# Refining a minibinder against a plant fibronectin type-III domain

A tryptophan on a short helix stands out in this site, which is otherwise built mostly from strands. It belongs to the target, the fibronectin type-III domain of a subtilisin-like protease from a flowering plant.

Target sequence: MAIPSWENLSSNQGPSSFSFNRTVTNVGDANSSYEVEVVEPKRVSVMVKPITLEFTEMNQKKSYQVVFSKEGVGSLEFSEGHIKWYSGSKYEVRSPIAVIFKS

Starting 82-residue minibinder: QLSTSDDDYVLGGYGAGAKDDDDDDKKLLGDKDDDEDDKKLLKALANAIEKDNEKKVRSIINRLIKKWKKNGYKFPFVIFKN

Computed backbone of the complex, before any changes:
């Protein structure tokens, strides 16, 4: 488990964006195609790259990048969203998003 | 069907473990996780962050990670300065 550095949380110079990489493994049909659906948390933009993952064999691994960027200012304490990868109506993987805002 | 890999995160990430649990396998002992419990934990987390209470921040994050193992993986906690 990793959490933000405490020094970064205490600074007035907190980052305006965070980038994450995820690696997924195809444990379903060898030939499969996944598309992404994003529900952005309030006051946060979410970029996913790529937006489609294509698999040609079982146990194949592919990676995607997610970038979270703060939009605007406000008094909101936290917000929630999610990322969903789906293959037709057969397979679905949901990744919830939680964002905390520090004054 | 996709399986996500643990701990591939950069700064601000969390690892959703497929690692073996040990003594702490509980489904909240008869309680089901729900949205209201998550919101309470997130509100408590935001407050702990505001007060720079690192011990409480780590404790709450660990509780959240344990709760979501069965329902998918949440992305790491992203913390922005307002």
């Amino acid at each position: 488990m990793a959490i933000p550095s405490w020094e970064n949380l205490s600074s007035n110079q907190g980052p305006s964006s965070f980038s994450f990489n995820r690696t997924v493994t195809n444990v379903g049909d060898a030939n499969s195609s996944y598309e992404v659906e994003v529900v952005e948390p309030k006051r946060v933009s979410v970029m996913v790259k790529p937006i489609t993952l294509e698999f040609t064999e079982m146990n194949q691994k592919k990676s995607y990048q997610v970038v979270f960027s703060k939009e605007g200012v406000g008094s909101l304490e936290f917000s929630e969203g999610h990322i969903k990868w789906y293959s037709g109506s057969k397979y679905e993987v949901r990744s919830p998003i939680a964002v905390i805002f520090k004054s | 069907q996709l399986s996500t890999s643990d701990d591939d995160y950069v700064l601000g990430g969390y690892g959703a473990g497929a690692k073996d649990d040990d003594d702490d396998d509980k489904k909240l002992l008869g309680d089901k996780d729900d949205d209201e419990d998550d919101k309470k934990l997130l509100k408590a987390l935001a407050n702990a962050i505001e007060k720079d209470n690192e011990k409480k921040v780590r404790s709450i994050i660990n509780r959240l990670i344990k709760k979501w193992k069965k329902n998918g993986y949440k992305f790491p906690f992203v913390i922005f300065k307002n």

All structures and outcomes here are computed predictions, with no assay behind them.

Initially, the binder's first helix lies against target Phe78 and Ile100, while its C-terminal strand pairs with the target's backbone from Pro96 to Lys102. Each step starts from the best design so far. Swapped residues are always the binder's, and the residues they touch are the target's.

1. Glu50 goes to Asp and Phe77 to Arg. Glu50, in the first helix, touches Lys102 and hydrogen-bonds to Ser103, while Phe77, in the strand, rests on Ala98. Looking at these swaps, the predicted binding verdict is strongly unfavorable. No reliable pose emerges, and both are dropped. A charge beside a nonpolar surface may be costly, but either swap could be responsible.

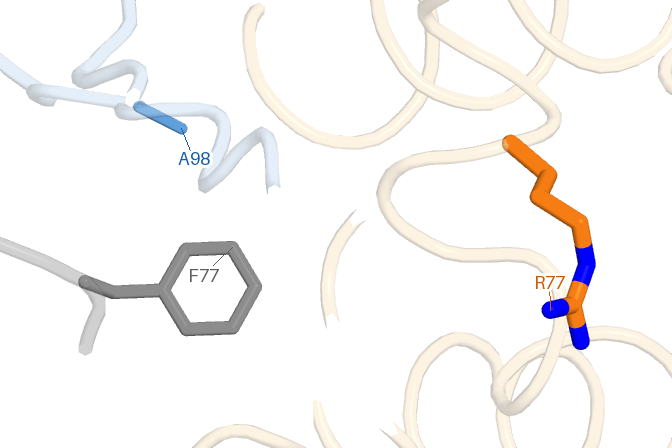
Phe77 to Arg near target Ala98, with the variant laid onto the earlier pose, the old side chain gray, the new one orange and target residues blue. Only one of the repeated predictions is pictured each time, with dashes for its possible hydrogen bonds; a bond that most other predictions lack is treated as absent in the text.

2. Lys39 goes to Ser in the first helix and Asn62 to Ile in the second. Lys39 grazes Phe78 and Glu80, and Asn62 has no lasting contact. The pair seems to diminish predicted affinity sharply and is discarded. The binder cannot be placed with confidence, which such faint original contacts do not explain.

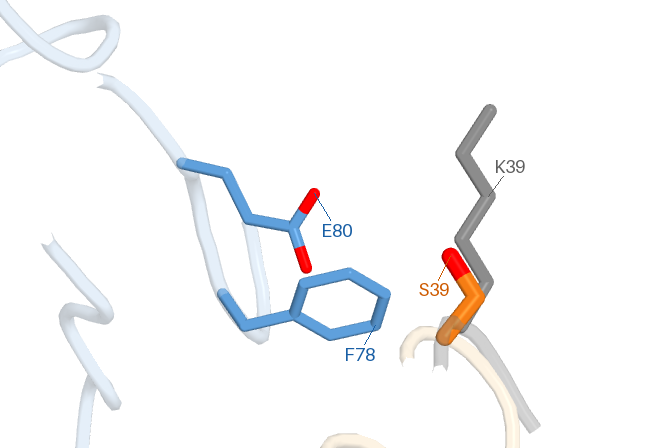
Lys39 to Ser beside target Phe78 and Glu80.

3. Tyr14, a loop residue without a steady partner, goes to Asp, and Phe77, on Ala98, goes to Leu. Following these swaps, the target is expected to be bound about as well as before, so the starting design stays. Leu77 keeps Ala98 and adds Ile100, suggesting that this pose needs no ring there.

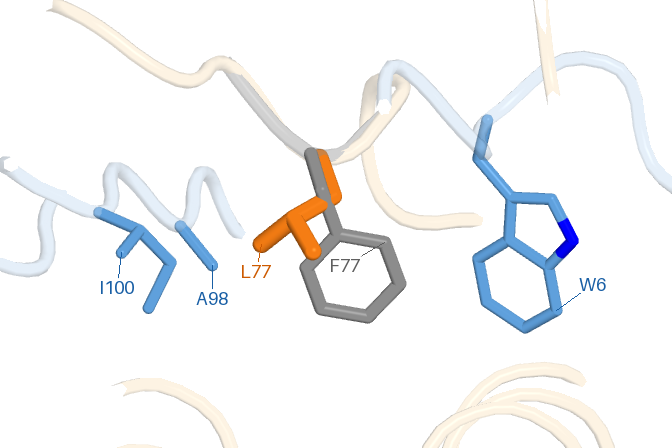
Phe77 to Leu with target Trp6, Ala98 and Ile100.

4. Glu50 goes to Asn and Phe80 to Tyr. Glu50 meets Lys102 and Ser103, while strand residue Phe80 sits among Phe18, Val44, Phe68, Val99 and Phe101. The computed verdict is favorable, and both swaps are carried forward. Asn50 still bonds to Ser103, but Tyr80 lies outside the pocket, against Ile100. The strand slips by two residues: binder Phe77 takes over from Phe75 beside target Phe20 and Ile97, and binder Ile79 replaces Val78 beside target Phe68 and Val99. The hydroxyl may suit the oily pocket poorly and so encourage this new register, though neither swap is tested alone.

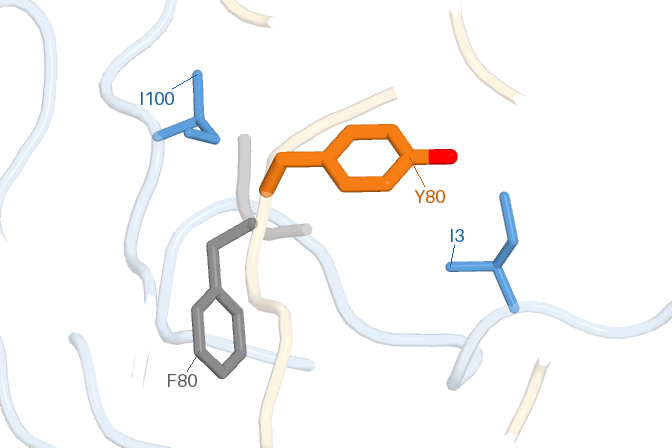
Phe80 to Tyr near target Ile3 and Ile100, with the old binder laid onto the new pose.

5. Leu11, in a loop with no stable contact, goes to Val, and Leu42, facing Phe78 and Glu80 from the first helix, goes to Met. This seems to leave modelled affinity intact, and neither is kept. Met42 also reaches Ala98 and Ile100, but the pose shifts and other helix contacts lapse, perhaps cancelling the gain.

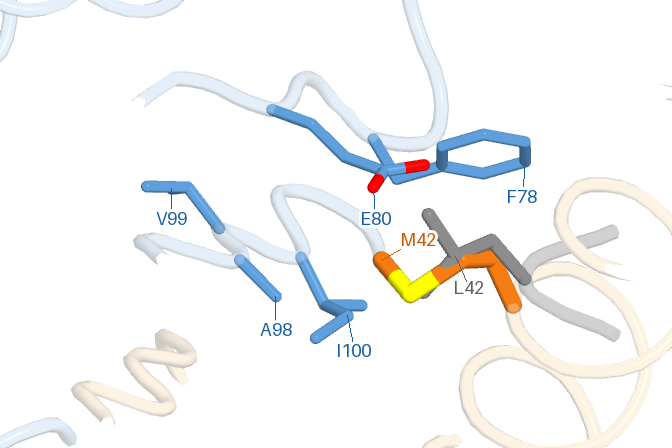
Leu42 to Met among target Phe78, Glu80, Ala98 and Ile100.

6. Leu42, on Phe78 and Glu80, goes to Tyr, and Val78, brushing Ala98 from the strand, goes to Met. Binding is predicted to match the best design so far, which stays. Tyr42 hydrogen-bonds to Glu80 and Met78 meets Trp6. Losing the salt bridge from binder Asp52 to target Lys102 may offset these additions.

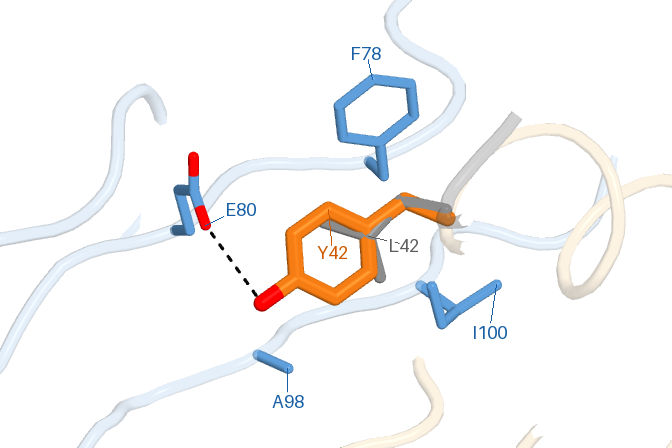
Leu42 to Tyr among target Phe78, Glu80, Ala98 and Ile100.

7. Asp8, a loop residue lacking regular contact, goes to Ile, and Leu42, against Phe78 and Glu80, goes to Ala. Looking at this pair, the predicted verdict is unfavorable, and it is dropped. Ile8 finds no partner, and Ala42 retains only Phe78. Since Met and Tyr are tolerated, position 42 probably needs bulk to bridge the helix and the target's sheet.

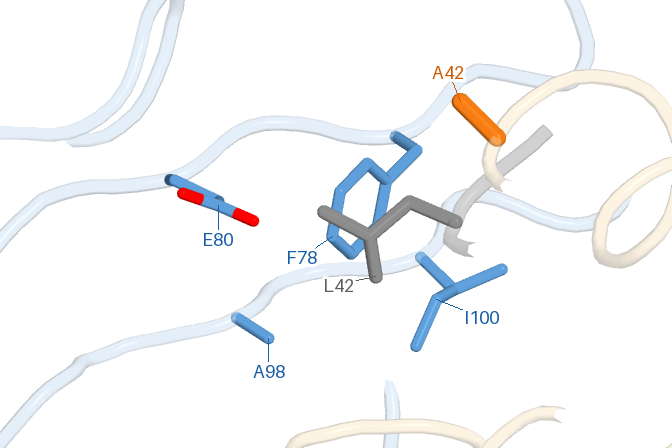
Leu42 to Ala among target Phe78, Glu80, Ala98 and Ile100.

8. The unengaged Asp8 goes to Tyr, and Ile79, touching Phe68 and Val99, goes to Val. These swaps seem to leave computed affinity unchanged and are not kept. Tyr8 only skims Arg22. Val79 preserves the contacts and backbone pairing of Ile79 and adds Phe18 as the pose adjusts, so the lost methyl group apparently matters little.

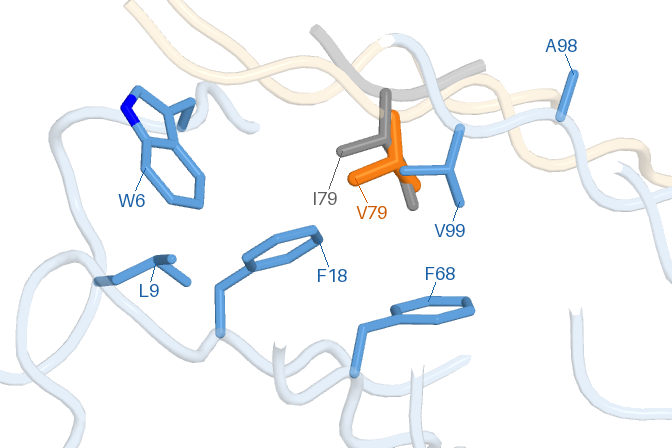
Ile79 to Val near target Phe18, Phe68 and Val99.

9. Lys43, in the first helix and lightly touching Glu77 and Phe78, goes to Tyr, and Tyr80, on Ile100, goes to Met. Afterward, the target is expected to be bound as well as by the best design so far, which stands. Tyr43 settles against Glu77 and Phe78, while Met80 trades Ile100 for Leu9 and Lys102. Both positions appear tolerant in this register.

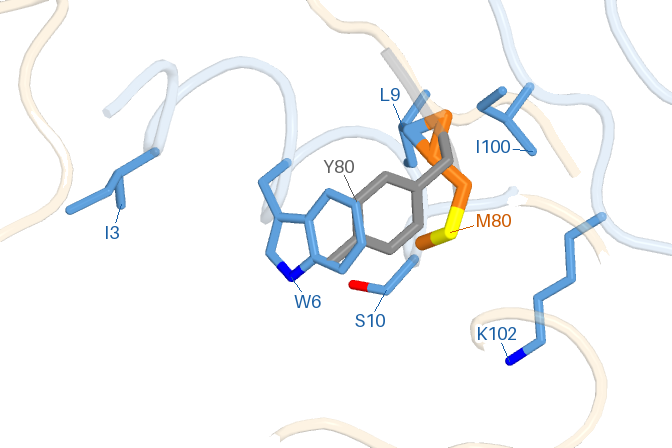
Tyr80 to Met with target Leu9, Ile100 and Lys102.

10. Loop residue Tyr14 and second-helix residue Arg58 both go to Trp. Neither touches the target consistently beforehand. The modelled verdict is neutral, and neither is retained. Trp14 remains unengaged, while Trp58 reaches Ile3. Extra bulk at the rim seems to add little.

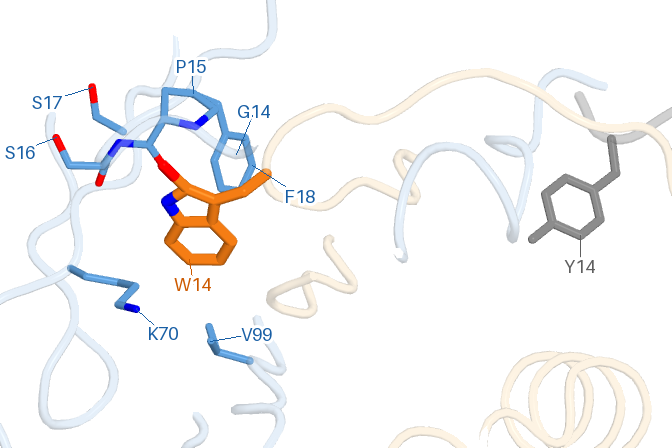
Tyr14 to Trp with target Pro15, Phe18 and Lys70, the old binder laid onto the new pose.

11. Lys74 goes to Gly and Phe77 to Met. Lys74, in the loop before the strand, touches Val93 and bonds to Arg94 and Ser95, while Phe77 fills the pocket around Phe20, Val66, Phe68, Ile83 and Ile97. The swaps seem to diminish predicted affinity and are dropped. Met77 stays in the pocket but loses Arg22 and Ser95, and Gly74 keeps only its backbone bond to Arg94. A looser fit, a more flexible loop or both could be responsible.

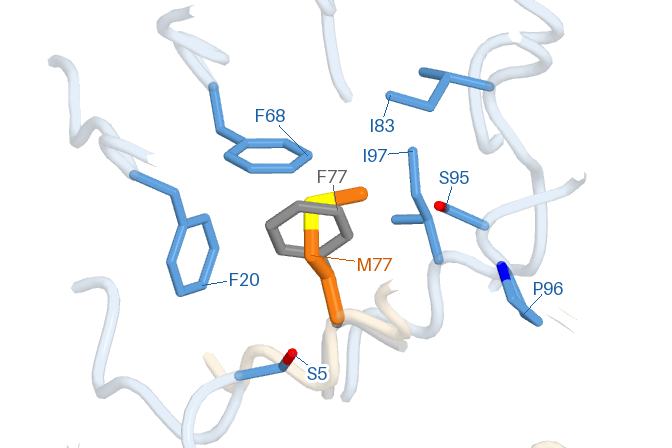
Phe77 to Met among target Phe20, Phe68, Ile83 and Ile97.

12. Pro76, which touches Pro96 and Arg22 just before the strand, goes to Phe, and Phe77, in the Phe20 pocket, goes to Tyr. Following these swaps, the target is predicted to be bound less well, so neither is kept. Phe76 takes over the pocket and its backbone bonds, leaving Tyr77 grazing Leu9 and Ala98. As in step 4, a new tyrosine ends up outside a pocket, and here the resulting register may be less suitable.

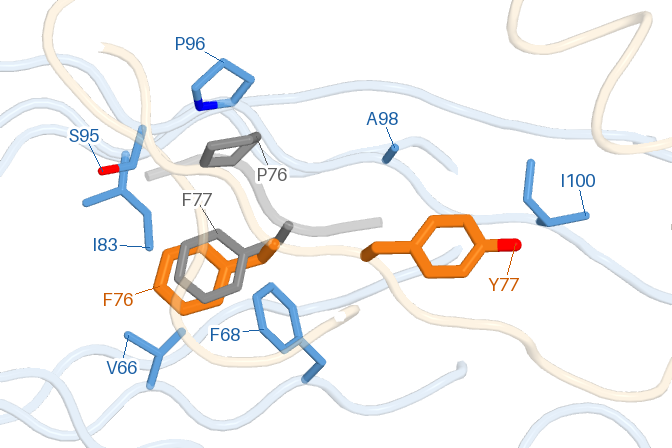
Pro76 to Phe and Phe77 to Tyr with target Val66, Phe68, Pro96 and Ala98.

13. Val10, in a loop without steady contact, goes to Gly, and Ile79, against Phe68 and Val99, goes to Phe. Looking at these swaps, the predicted verdict is strongly favorable, and both are carried forward. Phe79 keeps the old contacts and adds Pro4, Trp6, Leu9 and Phe18, while binder Tyr80 gains a backbone bond to target Pro4. The ring plausibly fills a hollow between the target's sheet and its N-terminal segment. Gly10 merely brushes Phe20 and Arg22, but its contribution cannot be excluded.

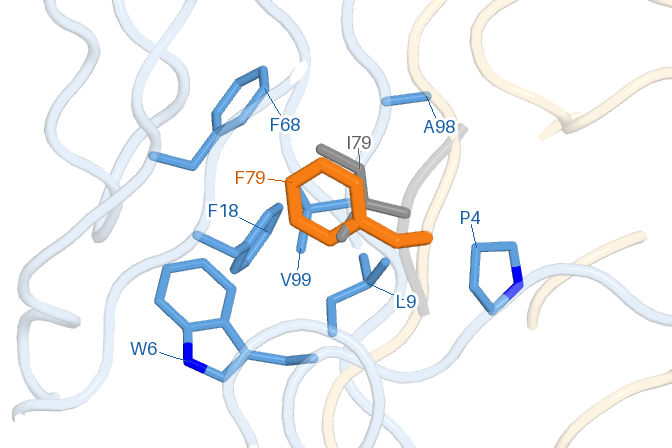
Ile79 to Phe among target Pro4, Trp6, Leu9, Phe18, Phe68 and Val99.

14. Lys81 goes to Asn and Asn82 to Gln. Lys81, ending the strand, touches Trp6 and Glu71 and forms a salt bridge with Glu7, to which Asn82 hydrogen-bonds. The pair seems to diminish computed affinity and is discarded. Asn81 keeps only its backbone pairing, and Gln82 turns toward Gln13 and Lys102. Releasing Glu7 and Trp6 probably loosens the hold on the target's N-terminal segment.

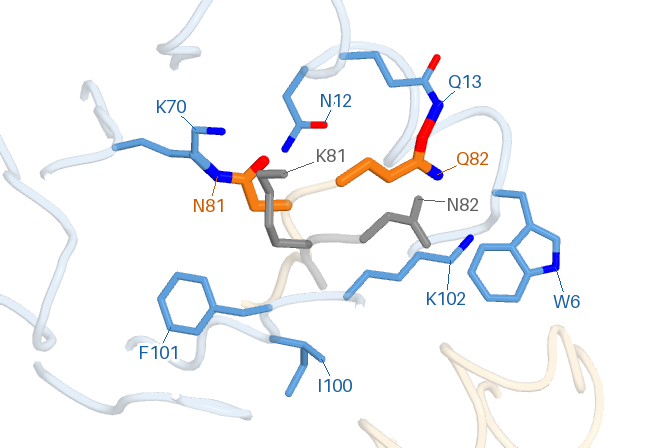
Lys81 to Asn and Asn82 to Gln near target Trp6, Gln13, Ile100 and Lys102.

15. Lys43, now salt-bridged to Glu77, goes to Arg, and Asn82, bonded to Glu7, goes to Gln. The target is expected to be bound about as well as before, and neither is adopted. Arg43 preserves the bridge and adds Phe78, while Gln82 stays on Glu7 without the side-chain hydrogen bond. This suggests that losing Lys81 is the main cost in step 14.

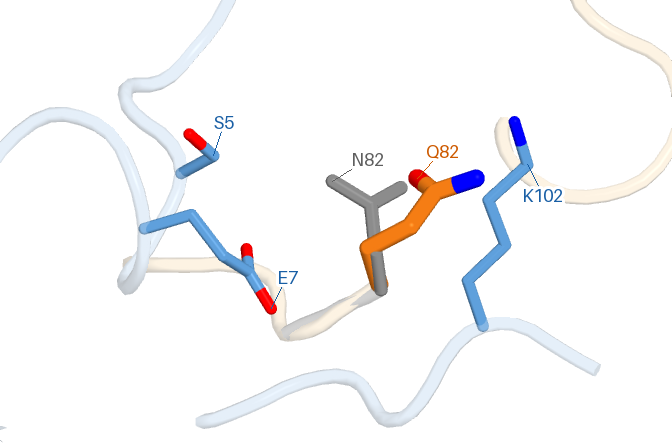
Asn82 to Gln beside target Ser5, Glu7 and Lys102.

16. Leu45, resting on Ile100 from the first helix, goes to Asn, and Val78, now against Ile3 and Ala98, goes to Thr. The computed verdict is strongly unfavorable, and both are dropped. No dependable pose remains. Each swap puts a polar group at a nonpolar contact, where shedding water is probably costly, but their effects cannot be separated.

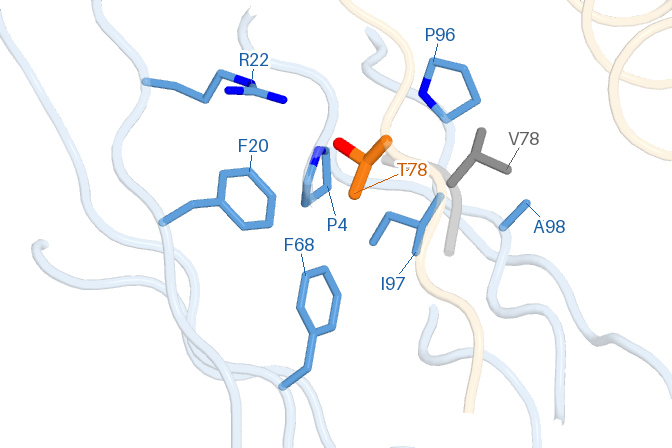
Val78 to Thr with target Pro4, Phe20, Pro96 and Ala98.

The best design overall comes from step 13 and is predicted to bind far better than the start. It carries Val10 to Gly, Glu50 to Asn, Ile79 to Phe and Phe80 to Tyr.

Final sequence: QLSTSDDDYGLGGYGAGAKDDDDDDKKLLGDKDDDEDDKKLLKALANAINKDNEKKVRSIINRLIKKWKKNGYKFPFVFYKN

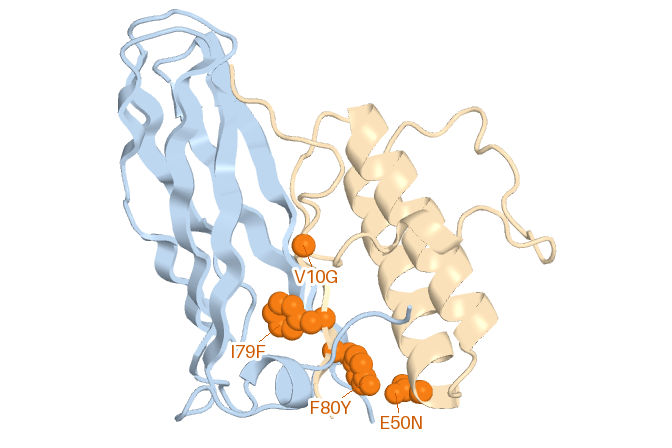
The whole final complex, with the target pale blue, the binder pale orange and side chains that differ from the start as orange spheres.

Against this target, the predictions favor a binder strand paired along target Pro96 to Lys102 and anchored by phenylalanines. Binder Phe77 belongs beside target Phe20, Val66 and Ile97, and binder Phe79 between target Trp6, Leu9, Phe18 and Phe68. They also favor a nonpolar residue at binder position 78, Tyr or Met at 80, and a long, positive side chain at 81 facing target Glu7.

On the binder's first helix, they favor at least leucine's bulk at 42 against target Phe78, a nonpolar residue at 45 against target Ile100, and a hydrogen-bonding Asn at 50 beside target Ser103. With the caution that every swap comes paired with another, they argue against polar residues at binder positions 45 and 78 together, trimming 42 or 81, and displacing Phe77 from its pocket.